Client: The target is the IrrE N-terminal-like domain-containing protein: MKVNELLDEYQVTLYLFPETMWERKGFYFPDERIIYVNGDLPLEEREKVILHELGHINHDPANYKRMLYKYENEADRFMIRHLISEELTQYEVSDFNWLQFAERHKISTTWGEDMIQEEFYRFIEKLGA

The starting minibinder is: SIIELIPKTIIAFEKFNEEEGADLSLQDLIRVVRLVKEIMRENPGISDEDAIEQALREIRALQ

Structure prediction before any mutation:
Amino acid sequence: MKVNELLDEYQVTLYLFPETMWERKGFYFPDERIIYVNGDLPLEEREKVILHELGHINHDPANYKRMLYKYENEADRFMIRHLISEELTQYEVSDFNWLQFAERHKISTTWGEDMIQEEFYRFIEKLGA
Amino acid sequence: SIIELIPKTIIAFEKFNEEEGADLSLQDLIRVVRLVKEIMRENPGISDEDAIEQALREIRALQ
Repeated sequence: MKVNELLDEYQVTLYLFPETMWERKGFYFPDERIIYVNGDLPLEEREKVILHELGHINHDPANYKRMLYKYENEADRFMIRHLISEELTQYEVSDFNWLQFAERHKISTTWGEDMIQEEFYRFIEKLGA
Repeated sequence: SIIELIPKTIIAFEKFNEEEGADLSLQDLIRVVRLVKEIMRENPGISDEDAIEQALREIRALQ
């Protein structure tokens, strides 16, 4: 599912801001259901940021300070889950390599290894169900 | 419109933190946006800029 179709599914509106306006890459405003993203980012990075911010859709902003690590990890997992799903729709499951995936999508191989592998096996289990 | 209000609020929020030494978090930004909308509902005719300034000062005061 493409990013714009995913935004429609979650009923989230996307707006772009110029890099000169804000130092952040993106932010999700939960009451308005709006994602603001740096429109000067390369397309692939912009889409990763949008996916990460969509991962916050069920997070309570009142808990962000207390739950910051957990909420950021859940948002990254949402992004990786989508990227794996999109890629394995187009390619053979037997050709998947987590390190090549991480390098292709510019995901840290330090924190990303376990998360990518877990989401890959989760995808495979869904295919077998 | 909310489309124009959020960018104005972001710019003012960052300026407020920098120039006034406020240490408002991104969670506070969400609360500021909520309060701006409330202030504008309660005060028809208030400018975006005045509502934003009032919201920033009120949220800081709660710190």

Consultant: Every structure and binding outcome here comes from prediction, and none has been measured.

Client: What does L29V do to the binder?

Consultant: It is predicted to be deleterious. L29, in the second helix, rests against the target's W22 and F29. Valine keeps the target's F29 and picks up F27 but loses W22, so it is probably too short to fill this aromatic patch.

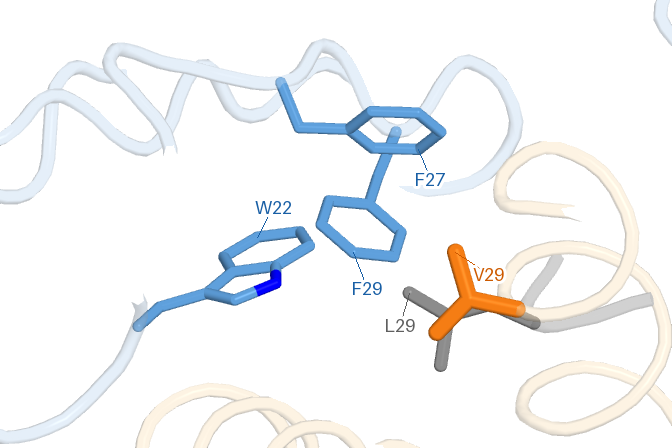
The L29V site beside target W22, F27 and F29, with the old side chain gray, the new one orange and target residues blue. Dashes in these pictures mark polar contacts in a single prediction; some don't hold up in repeat predictions, and the text doesn't count them.

Client: How about Q63N?

Consultant: The predicted effect is neutral. This is the binder's last residue, and neither amide makes steady contact with the target. The starting design remains the template.

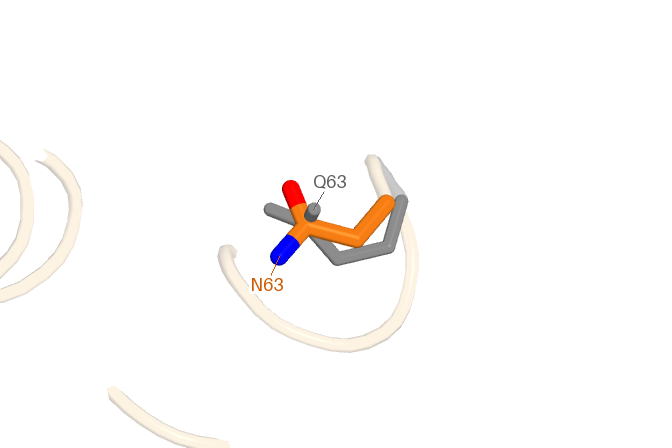
Q63N, with no target residue near enough to draw.

Client: What happens with I6S?

Consultant: Computed binding goes down sharply. I6, in the first helix, lies against the target's F29, E32 and Y36. With serine, the binder can no longer be placed reliably. A small polar side chain presumably leaves those rings without an important hydrophobic partner.

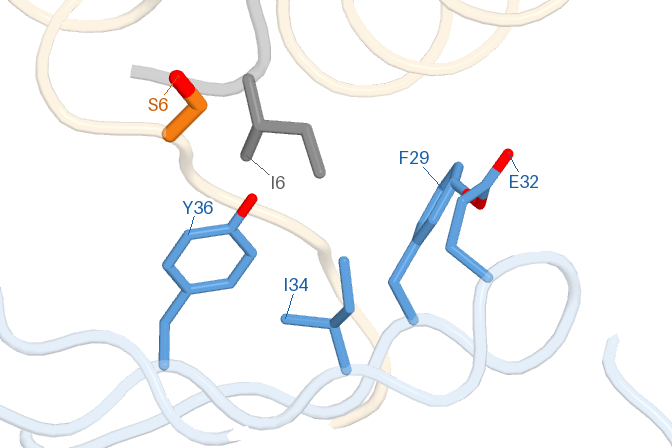
I6S with target F29, E32, I34 and Y36.

Client: And I10W?

Consultant: The predicted effect is negative. I10 sits among the target's M21, W22 and F29. Tryptophan gives up M21 and reaches R24 and F27, while the binder's P7 gains contact with W22. However, the binder's E14 and L29 both lose W22, including E14's hydrogen bond. The large ring seems to crowd out its neighbors.

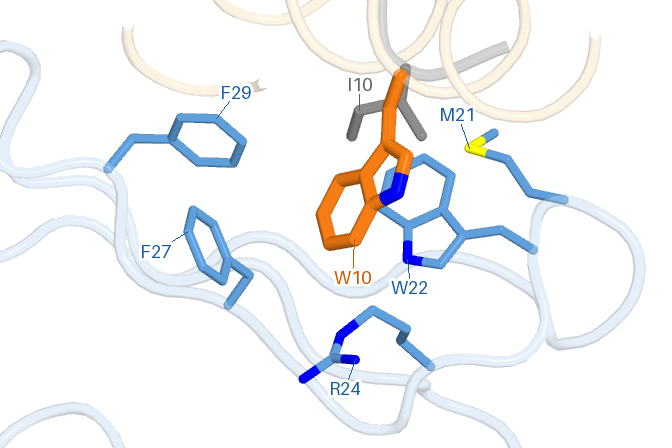
I10W among target M21, W22, R24, F27 and F29.

Client: How does the L26F mutant fare?

Consultant: Computed binding goes down. L26, in the second helix, touches the target's R24 and F27. Phenylalanine keeps both and adds W22, so the contacts alone don't explain the decline.

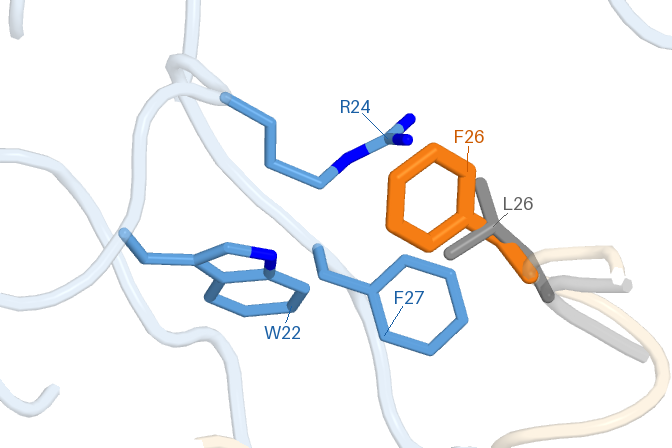
L26F beside target W22, R24 and F27.

Client: What about L26D?

Consultant: It is predicted to be beneficial. Aspartate stays against the target's F27 and turns the contact with R24 into a salt bridge. Nearby, the binder's Q27 gains the target's A62, and I30 gains Y64. A negative charge probably suits the arginine better than a hydrocarbon does. This mutant becomes the template.

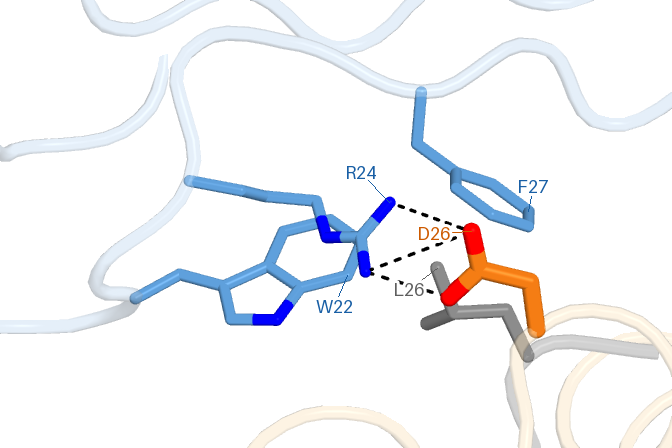
L26D with target W22, R24 and F27.

Client: What does Q63N do on this template?

Consultant: It is again predicted to be neutral. Neither residue engages the target steadily, so Q63 stays.

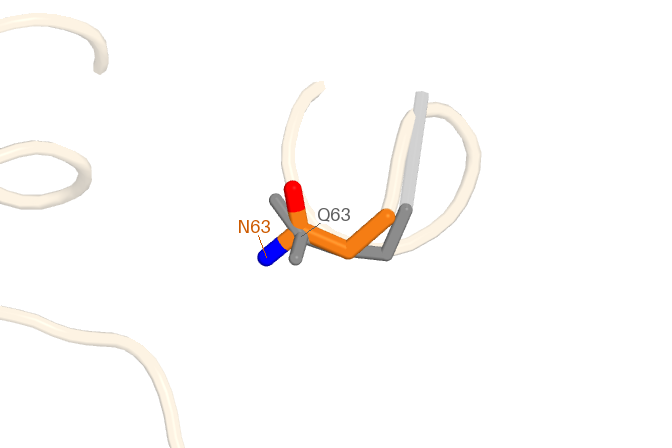
Q63N on the L26D template, with no target residue in range.

Client: And F13H?

Consultant: Computed binding holds about level. Neither ring has a lasting target contact from this first-helix position. Other contacts shift: the binder's Q27 trades the target's A62 for F27 and Y64, D26 adds contact with R24, and L29 loses the target's F29. F13 stays.

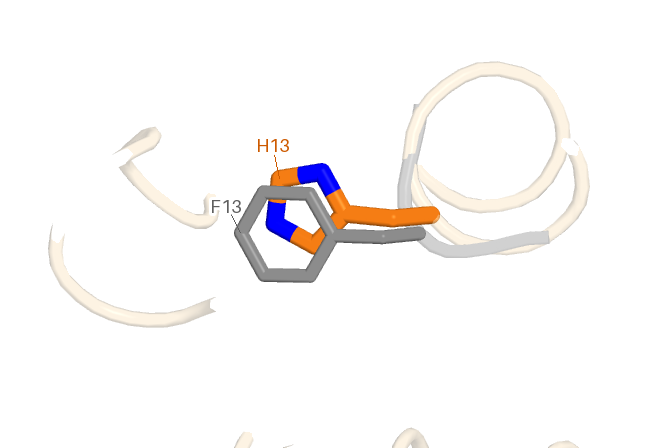
F13H, with no target residue close enough to show.

Client: What comes of L29F?

Consultant: It is predicted to be strongly deleterious. Phenylalanine meets the target's W22, F27 and F29, just as leucine does in the template. Some contacts appear elsewhere, but in the binder's first helix, I6 loses the target's E32, P7 loses Y36 and I10 loses F29. The ring may wedge that helix out of place. Taken with valine, this suggests a site sized for leucine.

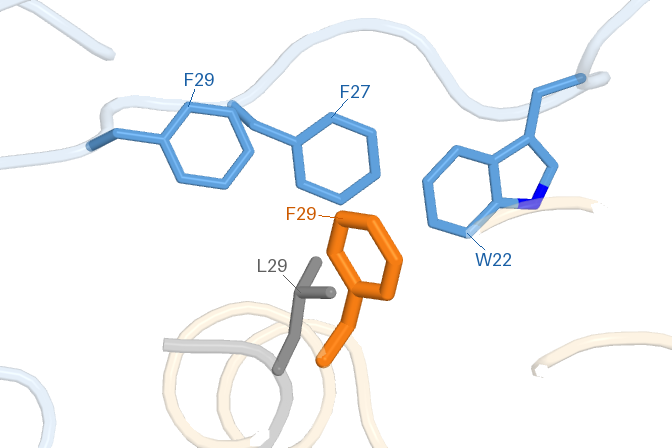
L29F against target W22, F27 and F29.

Client: How does D26N compare?

Consultant: The predicted effect is negative. Asparagine still touches the target's F27 and hydrogen-bonds to R24, but cannot form a salt bridge. The binder's Q27 also loses the target's A62, and I30 loses Y64. Since the two side chains are so alike in shape, charge is the likely difference.

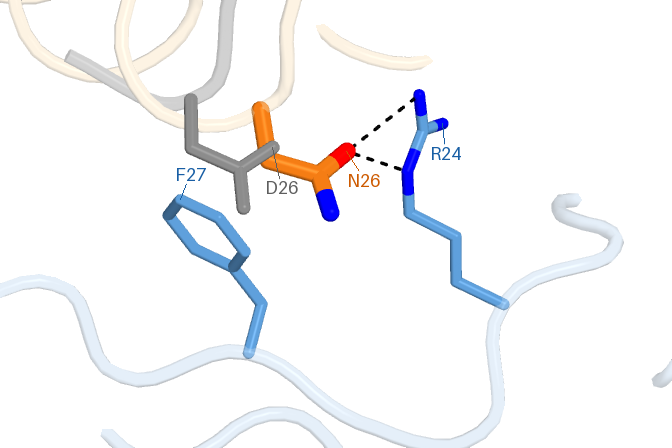
D26N with target R24 and F27.

Client: And I11V?

Consultant: It is predicted to be neutral. I11 leans on the target's M21, which the shorter valine only grazes. That contact appears to contribute little, and the template keeps I11.

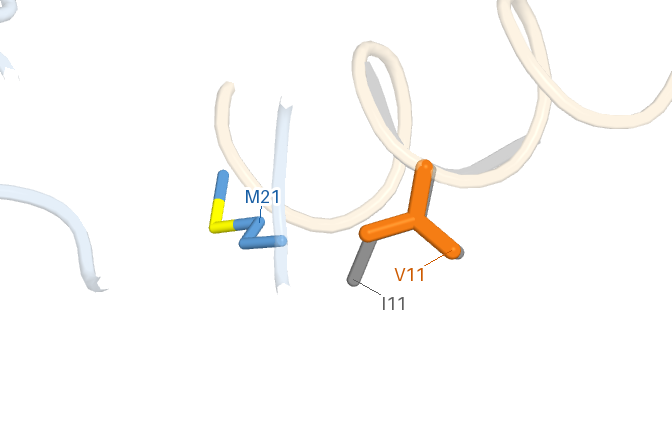
I11V next to target M21.

Client: What does D26Y do?

Consultant: Computed binding goes down. Tyrosine lies against the target's W22, R24 and F27, but the salt bridge is gone and the binder's I30 loses Y64. As with phenylalanine, reaching W22 brings no predicted advantage.

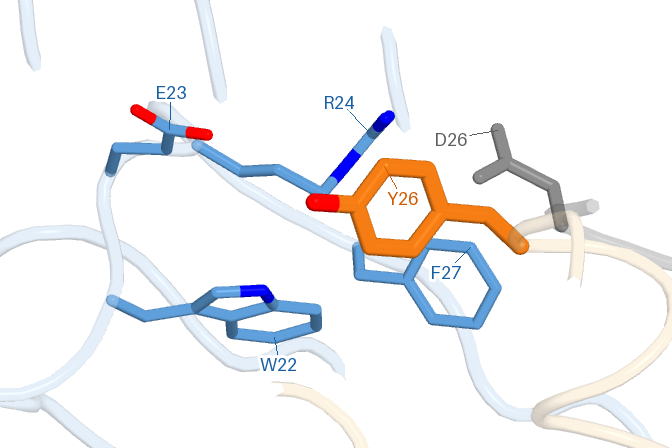
D26Y near target W22, E23, R24 and F27.

Client: How about Q27R?

Consultant: It is predicted to be deleterious. In the template, Q27 touches the target's P61 and A62 and hydrogen-bonds to the backbone of A62 and K65. Arginine finds no stable partner, and the binder's I30 loses Y64. Glutamine's shorter, neutral amide probably fits this stretch of backbone better.

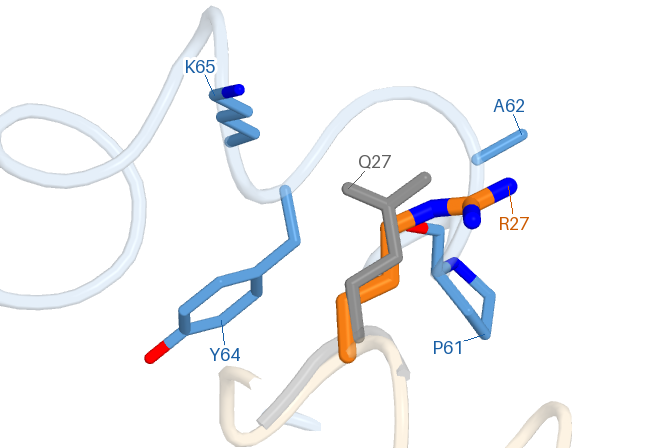
Q27R facing target P61, A62, Y64 and K65.

Client: What happens with P7N?

Consultant: Computed binding goes up. P7, in the first helix, touches the target's M21 and Y36. Asparagine keeps both, adds Y15, and hydrogen-bonds to Y15 and Y36, while the binder's I10 shifts from M21 to Y36. The gain plausibly comes from offering the tyrosines a polar partner, which proline's side chain cannot do. The template now carries P7N and L26D.

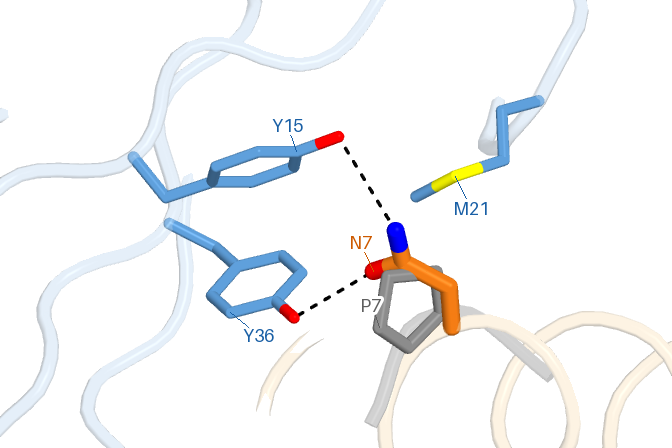
P7N with target Y15, M21 and Y36.

Client: And K37T?

Consultant: The predicted effect is neutral. K37, in the second helix, forms a salt bridge with the target's E32, whereas threonine makes no persistent contact. This charge pair evidently matters less than the one with R24, though the contacts don't say why. K37 stays.

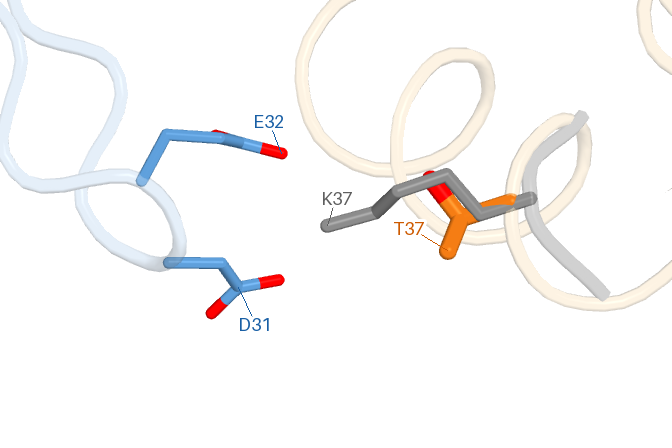
K37T near target D31 and E32.

Client: What about I3L?

Consultant: Computed binding is about the same. I3 touches the target's Y15 and I34 and makes a backbone hydrogen bond with Y36. Leucine keeps Y15 and rests against Y36, without that bond or the I34 contact. Either hydrophobic shape seems acceptable, and the template is unchanged.

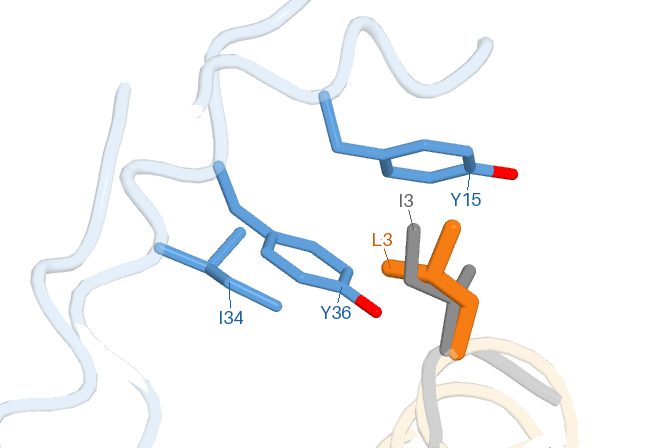
I3L beside target Y15, I34 and Y36.

Client: Which design comes out best overall?

Consultant: The one with P7N/L26D, which has a confidently modelled interface and far better predicted binding than the start. Its sequence is: SIIELINKTIIAFEKFNEEEGADLSDQDLIRVVRLVKEIMRENPGISDEDAIEQALREIRALQ

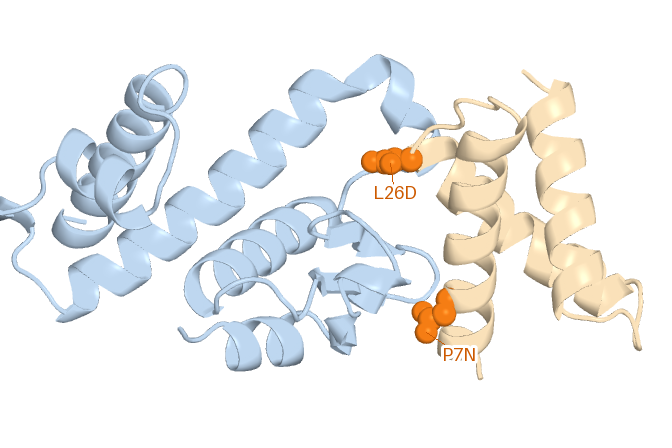
The final complex, with the target pale blue, the binder pale orange and the P7N/L26D side chains as orange spheres.

Client: So what does this target want from a binder?

Consultant: The predictions favor a core of medium-sized aliphatic side chains, the binder's I6, I10 and L29, against the target's aromatic W22, F27, F29 and Y36. The binder's I30 and V33 extend that core, E14 hydrogen-bonds to W22 and R34 pairs with D31, though none of these is changed here.

Around the core, they favor matched polar groups: asparagine at binder position 7 for the target's Y15 and Y36, aspartate at 26 for R24, and glutamine at 27 for the backbone of A62 and K65. Positions 3, 11, 13, 37 and 63 tolerate the changes tried, although Q63 does hydrogen-bond to the target's K65 in the final model.

The predictions argue most strongly against serine at 6 and phenylalanine at 29. They also disfavor valine at 29, tryptophan at 10, arginine at 27, and aromatic or otherwise uncharged residues at 26. Fit and complementary chemistry appear to count for more than touching extra target residues.